The target is the RNA-binding protein KhpA from Candidatus Wolfebacteria, possibly just one domain of it: MEAKDQKFLEFLIQSIVDHPDEVKVERKVDEMGVLLTLKVNSTDMAQIIGKGGATAQSIRSLLKIVGIKNNARVNLKIIEPEGSTRGPRPSFNRPTDGM

The starting design is an 83-residue minibinder: SLPEEYRRRIENILRPLIEQVKAIAEGAEPFSDEELAEAERAVAPFLRAVSRIFAGRAGLEEYSEEDFEEFLEKARRLIEELR

Predicted complex (target, then binder):
Amino acid sequence: MEAKDQKFLEFLIQSIVDHPDEVKVERKVDEMGVLLTLKVNSTDMAQIIGKGGATAQSIRSLLKIVGIKNNARVNLKIIEPEGSTRGPRPSFNRPTDGM
Amino acid sequence: SLPEEYRRRIENILRPLIEQVKAIAEGAEPFSDEELAEAERAVAPFLRAVSRIFAGRAGLEEYSEEDFEEFLEKARRLIEELR
Repeated sequence: MEAKDQKFLEFLIQSIVDHPDEVKVERKVDEMGVLLTLKVNSTDMAQIIGKGGATAQSIRSLLKIVGIKNNARVNLKIIEPEGSTRGPRPSFNRPTDGM
Repeated sequence: SLPEEYRRRIENILRPLIEQVKAIAEGAEPFSDEELAEAERAVAPFLRAVSRIFAGRAGLEEYSEEDFEEFLEKARRLIEELR
């Protein structure tokens, strides 16, 4: 089953976050291998990355090991959650329709 | 030294992880010594992340070194089952 790497990642992430129901993983396959794209609640980002990125690196290493047995290179992309990239705009400029 | 709930939750993570790895590796070549060594190195930061979230829920500021080493040793023994 080619989705086993996705289920493995979902389990890993759900084990270390405060909002496991908000863990979303998308899986895409191309000629370079499998890309797993991970989205989590914004308050869980620090937990996923870990001090100095150590947690994220641990997860990537585990995915690499299981990917080898599935004859696949598994790559992980962590997406910044929606609410963390934009706040209300200052009113120094005229309002736009994006406000 | 750890609350029983914390111990139970870590065990509920480690065993299913190993079973998933076994299922992924079914029919594949055995894990090499190098792959198992890499898994052992990688599991420690993951276990610290697991321990940190549970310690925070229990209101502990810090894990006991003895507790963490116990869980790391359990993880190493489970990884050896892949050999």

The site is a largely helical face of KhpA. Its hydrophobic residues include Phe8, Phe11, Leu12, Ile16, Leu62, Ile65 and Val66, bordered by charged ones such as Asp18, Lys64 and Lys69. The binder covers it with its first two helices and the loop between them.

All structures and binding effects described here come from computer prediction, not from laboratory tests. Each variant is built on and compared with the reference, the best design so far, which at first is the starting design.

A49T is about level with the reference by the score. In the binder's second helix, Ala49 rests against target Ile16 and makes a backbone hydrogen bond to target Gln47. Threonine gives up both and touches target Thr55 instead. The position seems to tolerate a small branched side chain, but the swap is not kept.

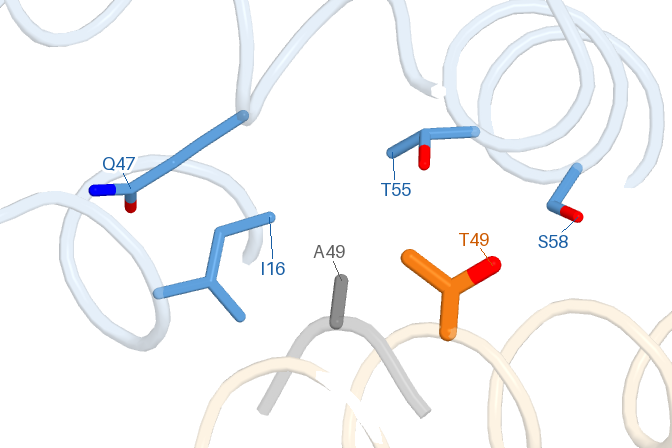
A49T near target Ile16, Gln47 and Thr55, with the old side chain in gray, the new one in orange and target residues in blue. Each close-up shows one of several predicted models, with close polar atoms joined by dashes; the description keeps to bonds found in a majority of the models.

The predicted effect of I13V/A23L/E35D/F46Y is negative. Binder Tyr46 keeps the phenylalanine's contacts with target Leu12 and Ile16, reaches Ile59 and Leu62, and hydrogen-bonds to the Leu12 backbone. However, binder position 13 loses target Ser15, position 23 loses its backbone bond to target Lys4, and the shorter Asp35 drops the salt bridge to target Lys69. These losses may outweigh whatever the tyrosine offers.

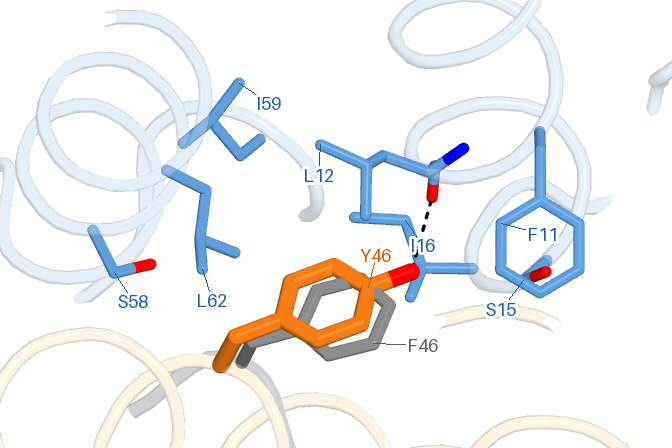
F46Y beside target Leu12, Ile16, Ile59 and Leu62.

I13E/V43L/A49L/I53H is far inferior by the score, and the model cannot place it reliably. Binder Ile13 and Ile53, which lie against target Ser15 and Ile16 respectively, both turn polar, while the binder's Val43 and Ala49 grow. Lost hydrophobic cover and crowding are both plausible causes.

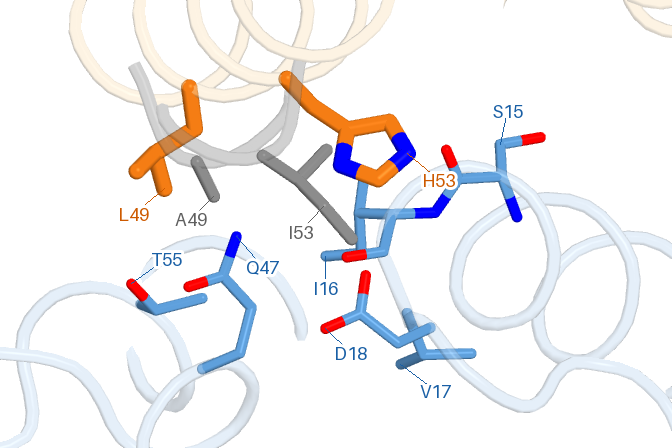
I53H and A49L near target Ile16, Gln47 and Thr55.

V43R alone has a strongly negative predicted effect and leaves the binding mode uncertain. Binder Val43, in the second helix, only grazes target Ser58, so lost contacts hardly explain this. A long, charged side chain may disturb the binder's own packing here.

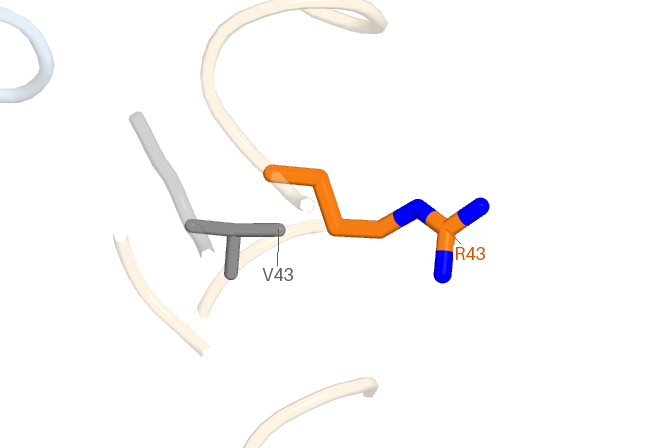
V43R on the binder, with no target residue close enough to be drawn.

I24E/A39K/A49G/R52H also comes out far inferior by the score, with no dependable docking. Binder Ile24 normally lies against target Lys4 and Val66, and binder Ala39 sits at the edge of target Leu62 and Ile65. Both swaps bring charge toward hydrophobic surface, and glycine at binder position 49 may loosen the second helix. Their effects cannot be separated.

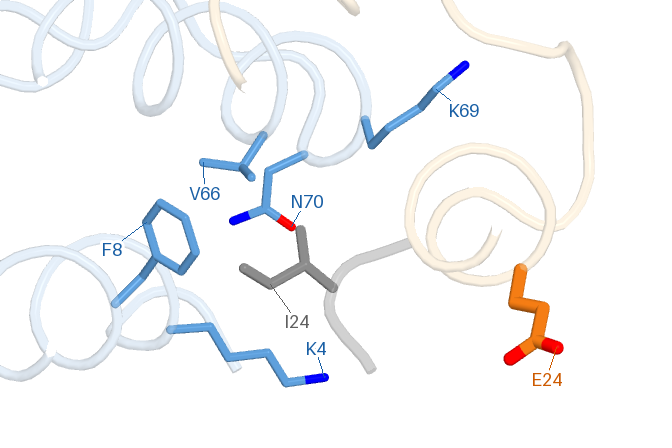
I24E, overlaid on the reference pose, near target Lys4, Phe8 and Val66.

For P30E/A42R/P45Q/I53K, the predicted effect is strongly negative and no clear arrangement emerges. Arginine replaces the small binder Ala42 against target Leu62, and lysine replaces binder Ile53 against target Ile16. Burying either charge could be costly. The variant also removes binder Pro30, whose backbone bonds to target Lys69, and Pro45, which touches target Ala54 and Ser58.

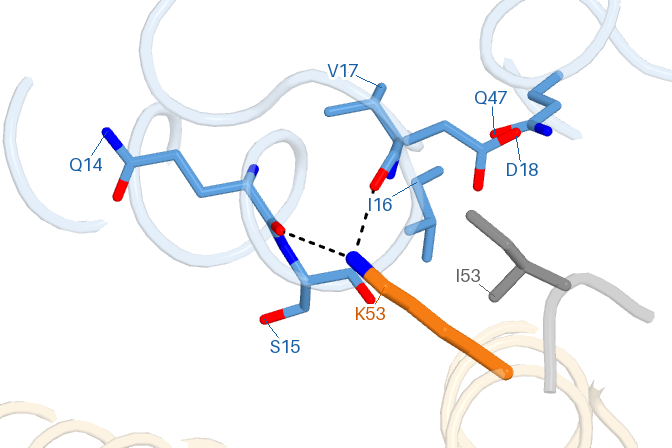
I53K near target Ser15, Ile16, Asp18 and Gln47.

By the score, A28V/P45L/R52F/R57E is far inferior, and its position on KhpA is unresolved. One suspect is the charge reversal at binder Arg57, which forms a salt bridge with target Asp18. A glutamate would be expected to repel that partner, although the other three swaps may contribute.

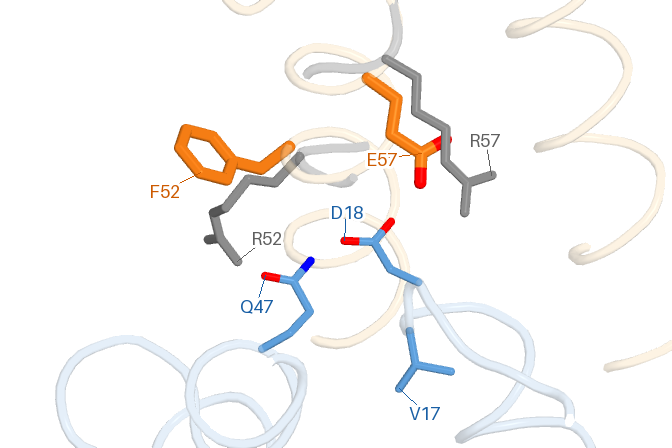
R57E and R52F, overlaid on the reference pose, near target Val17, Asp18 and Gln47.

G59E has a large negative predicted effect, with no trustworthy complex. Binder Gly59 lies in a loop after the second helix and has no lasting contact with the target, so the interface offers no explanation. Glycine can adopt backbone angles that other residues resist, and this loop may need them.

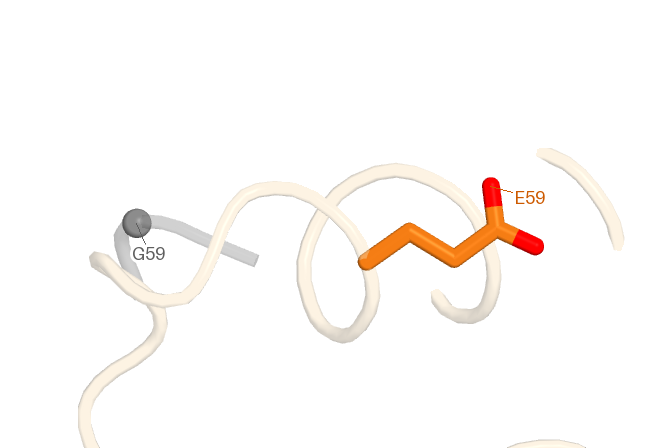
G59E, overlaid on the reference pose, with no target residue within drawing range.

F31L is inferior by the score. Binder Phe31, in the loop between the interface helices, rests on target Ile65 and Lys69, whereas leucine holds neither. Binder Phe46 picks up target Ile59, but binder Leu17 loses target Phe11 and binder Pro45 loses target Ser58. With these neighbors, the smaller side chain seems to leave the loop less well seated.

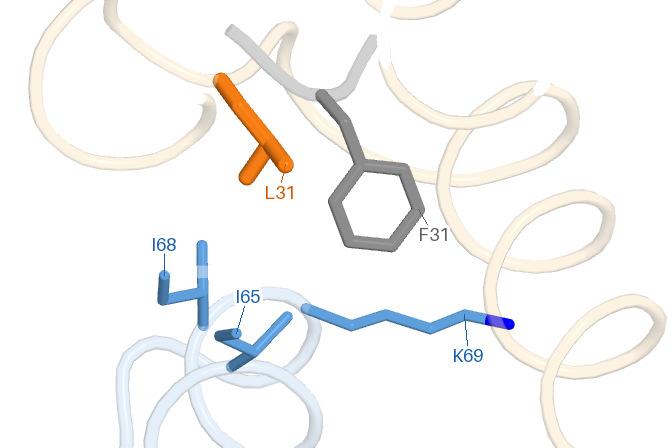
F31L beside target Ile65, Ile68 and Lys69.

The predicted effect of E29S is roughly neutral. This binder loop position hydrogen-bonds to target Lys69 through its backbone, which serine does just as glutamate did. The binder's Leu17 and Val50 slip away from target Phe11 and Ile16 respectively, at little apparent cost. The reference keeps Glu29.

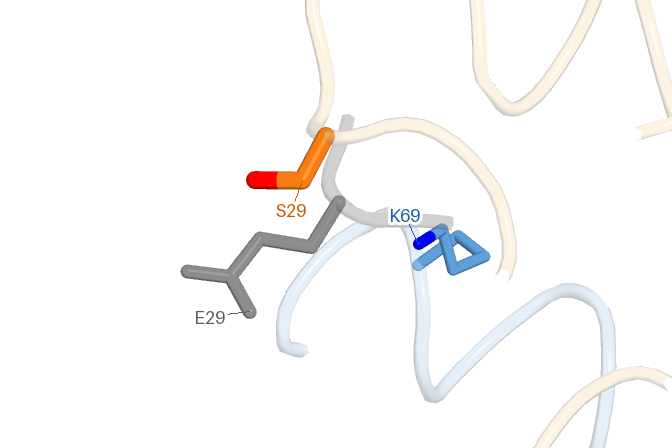
E29S next to target Lys69.

I13K/L17A/P45A/R57K proves far inferior by the score and cannot be docked with confidence. Binder Leu17, in the first helix, fits among target Phe8, Phe11 and Leu12, and alanine would probably leave a hollow there. The variant also puts a charge at binder position 13 and changes the partner of target Asp18, so no single swap can be blamed.

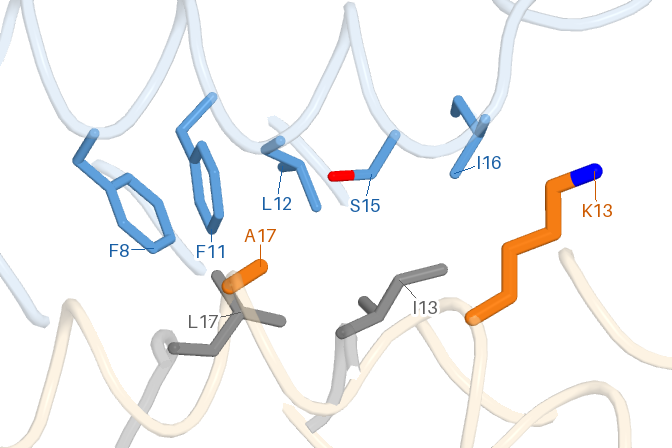
L17A and I13K near target Phe8, Phe11, Leu12 and Ser15.

P45R is far superior by the score. Binder Pro45 sits in the second helix against target Ala54 and Ser58. Arginine keeps the Ser58 contact and adds a hydrogen bond to target Ser61. Next door, binder Phe46 gains target Ile59, while binder Leu17 loses target Phe11.

A long hydrogen-bond donor plausibly suits this serine-lined patch, and removing proline may also make the helix more regular. Glutamine, leucine and alanine were tried here only alongside other swaps, so they cannot separate these explanations. P45R becomes the reference.

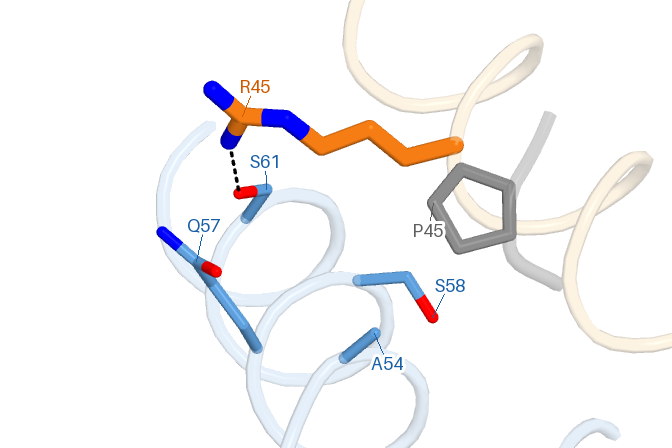
P45R near target Ala54, Gln57, Ser58 and Ser61.

Against the new reference, Q20F/A25G/E35K/I53V has a strongly negative predicted effect. Binder Phe20 adds target Lys7 to the glutamine's contacts with Phe8 and Phe11. But binder Gly25 only brushes target Lys69, and binder Val53 loses target Ile16. Binder Lys35 touches target Ile68 and no longer pairs with Lys69, now a like charge. Target Lys69 also loses its bond to the backbone of binder Pro30, and target Lys64 its salt bridge with binder Glu38, suggesting that this whole edge loosens.

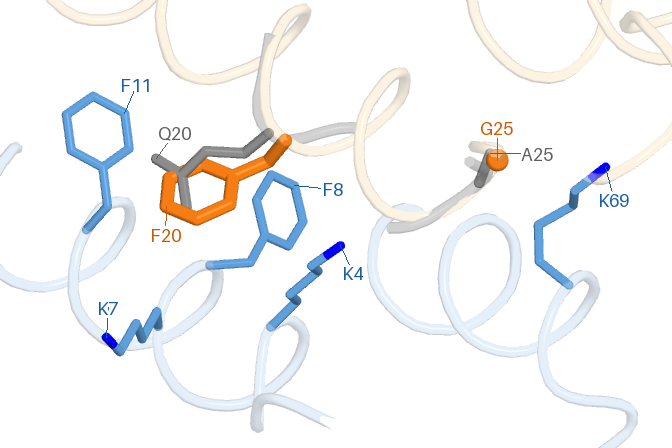
Q20F and A25G near target Lys7, Phe8, Phe11 and Lys69.

I13V/Q20N/E26N/I53P is far inferior by the score. Binder Val13 scarcely reaches target Phe11 and Ser15, both touched by isoleucine in the current reference, and binder Asn20 keeps target Phe8 but loses Phe11. Binder Pro53 gives up target Ile16 and may distort the second helix, which would fit the loss of binder Arg57's hydrogen bond to target Gln47.

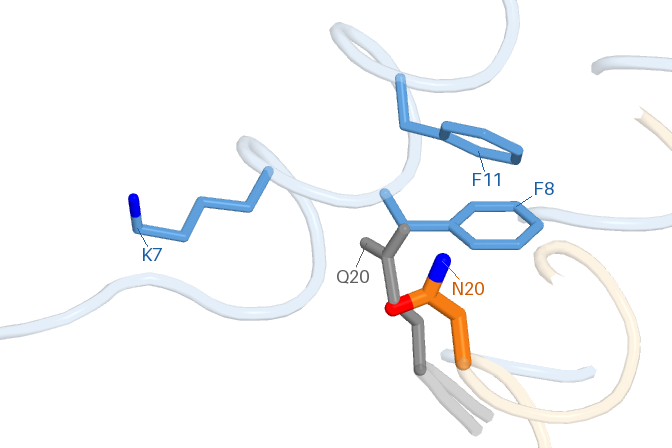
Q20N near target Lys7, Phe8 and Phe11.

With L17V/A42V/F54A/R57I, the predicted effect is again strongly negative, and the placement is unreliable. Isoleucine cannot reproduce binder Arg57's bonds to target Asp18, Gln47 and the Ile16 backbone. Valine shortens binder Leu17 against target Phe8 and Leu12, and adds bulk where binder Ala42 meets target Ser61 and Leu62. Any of these could matter.

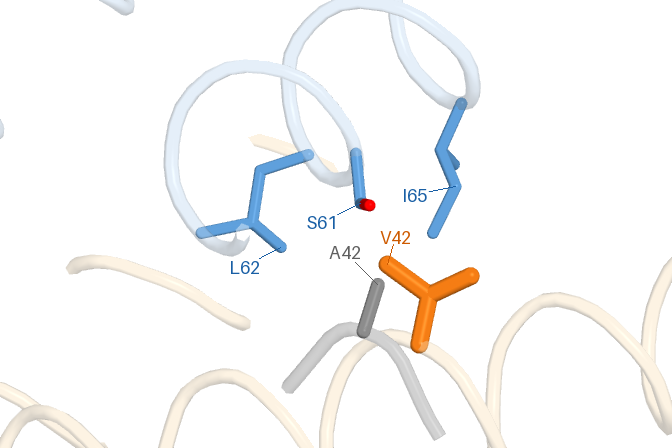
A42V beside target Ser61, Leu62 and Ile65.

I13M/E38K/A42V/F46R ranks as far inferior by the score, without a convincing fit to the target. Binder Phe46 nestles among target Leu12, Ile59 and Leu62, a hydrophobic setting likely to reject arginine. Binder Glu38 pairs with target Lys64, so lysine there would be expected to turn attraction into repulsion. Neither swap is tested alone.

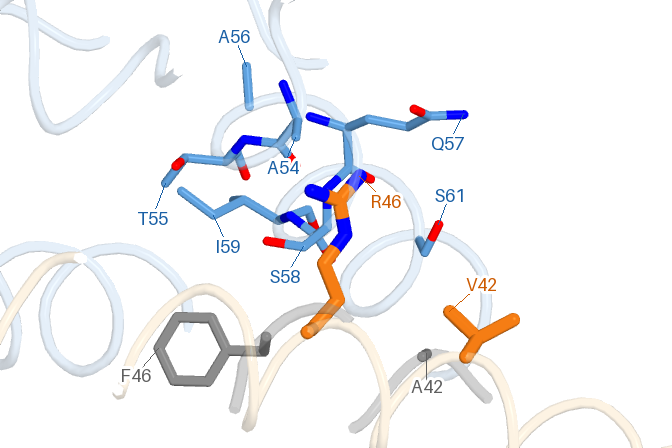
F46R and A42V, overlaid on the reference pose, near target Ser58, Ile59 and Ser61.

The predicted effect of I24M/A49T/V50L/E61G is negative. Binder Met24 keeps target Val66 and gains a backbone hydrogen bond to target Asn70, but loses the isoleucine's contacts with target Lys4 and Phe8. Binder positions 49 and 50 keep their partners, and binder position 61 stays out of contact. Binder Leu17, Gln20 and Phe46 also shed some packing, so a looser hydrophobic fit is a possible cause.

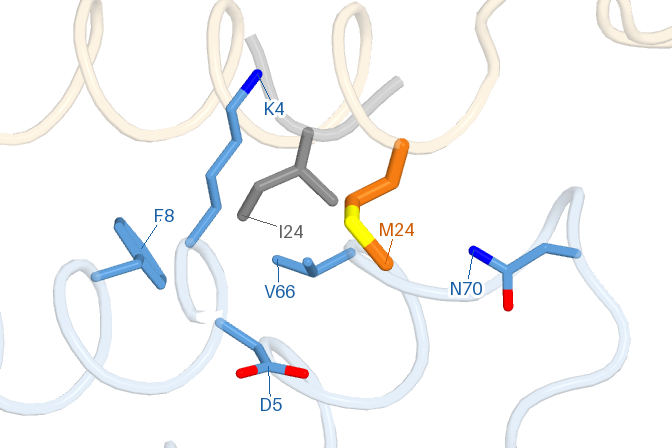
I24M near target Lys4, Phe8, Val66 and Asn70.

V21L/K22I/F31L/E62L is superior by the score. In the first helix, binder Val21 touches only target Phe8, while the longer leucine spans Phe8, Leu62 and Ile65. The binder's Ile22 and Leu62 make no lasting target contact, and its Leu31 keeps target Lys69. Binder Ala25 gains target Ile65, binder Glu29 forms a salt bridge with target Lys69, and binder Leu17 trades target Leu12 for Phe11. The binder's Gln20 and Ala23 lose target Phe11 and Lys4 respectively.

Fuller packing at binder position 21 is an appealing explanation, but no variant isolates it. F31L was unfavorable alone on the starting design, so it either depends on context or is offset here. All four swaps are carried forward.

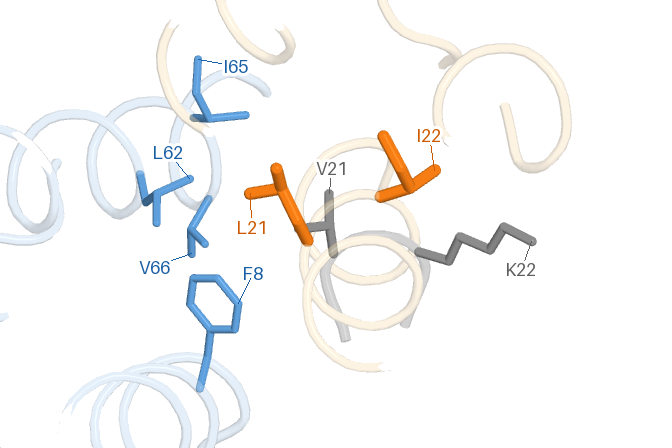
V21L and K22I near target Phe8, Leu62, Ile65 and Val66.

The best design overall is V21L/K22I/F31L/P45R/E62L, far superior to the start by the score and with a confidently predicted interface: SLPEEYRRRIENILRPLIEQLIAIAEGAEPLSDEELAEAERAVARFLRAVSRIFAGRAGLELYSEEDFEEFLEKARRLIEELR

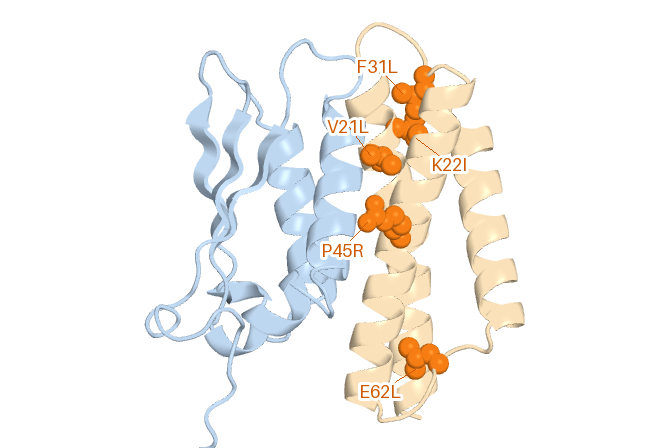
The whole final complex, with the target in pale blue, the binder in pale orange and the side chains that differ from the start as orange spheres.

The predictions favor a binder that covers KhpA's hydrophobic face with well-fitted nonpolar side chains. In the binder's first helix, Ile13, Leu17, Leu21 and Ile24 cover the surface from target Phe11 and Phe8 to Ile65 and Val66. In the second, Phe46 sits among target Leu12, Ile16, Ile59 and Leu62, Ile53 adds cover over target Ile16, and small residues appear to suit binder positions 42 and 49.

Around the rim, the favored side chains are long and polar. The best-supported choice is binder Arg45, which bonds to target Ser61. Binder Arg57 pairs with target Asp18, binder Glu38 with target Lys64, and binder Glu29 and Glu35 with target Lys69.

The predictions generally disfavor shrinking the hydrophobic anchors, replacing them with charges or reversing the rim's charges, though that evidence comes from combined swaps. Single swaps warn against arginine at binder position 43 and glutamate in place of binder Gly59, even though neither position makes much contact with the target.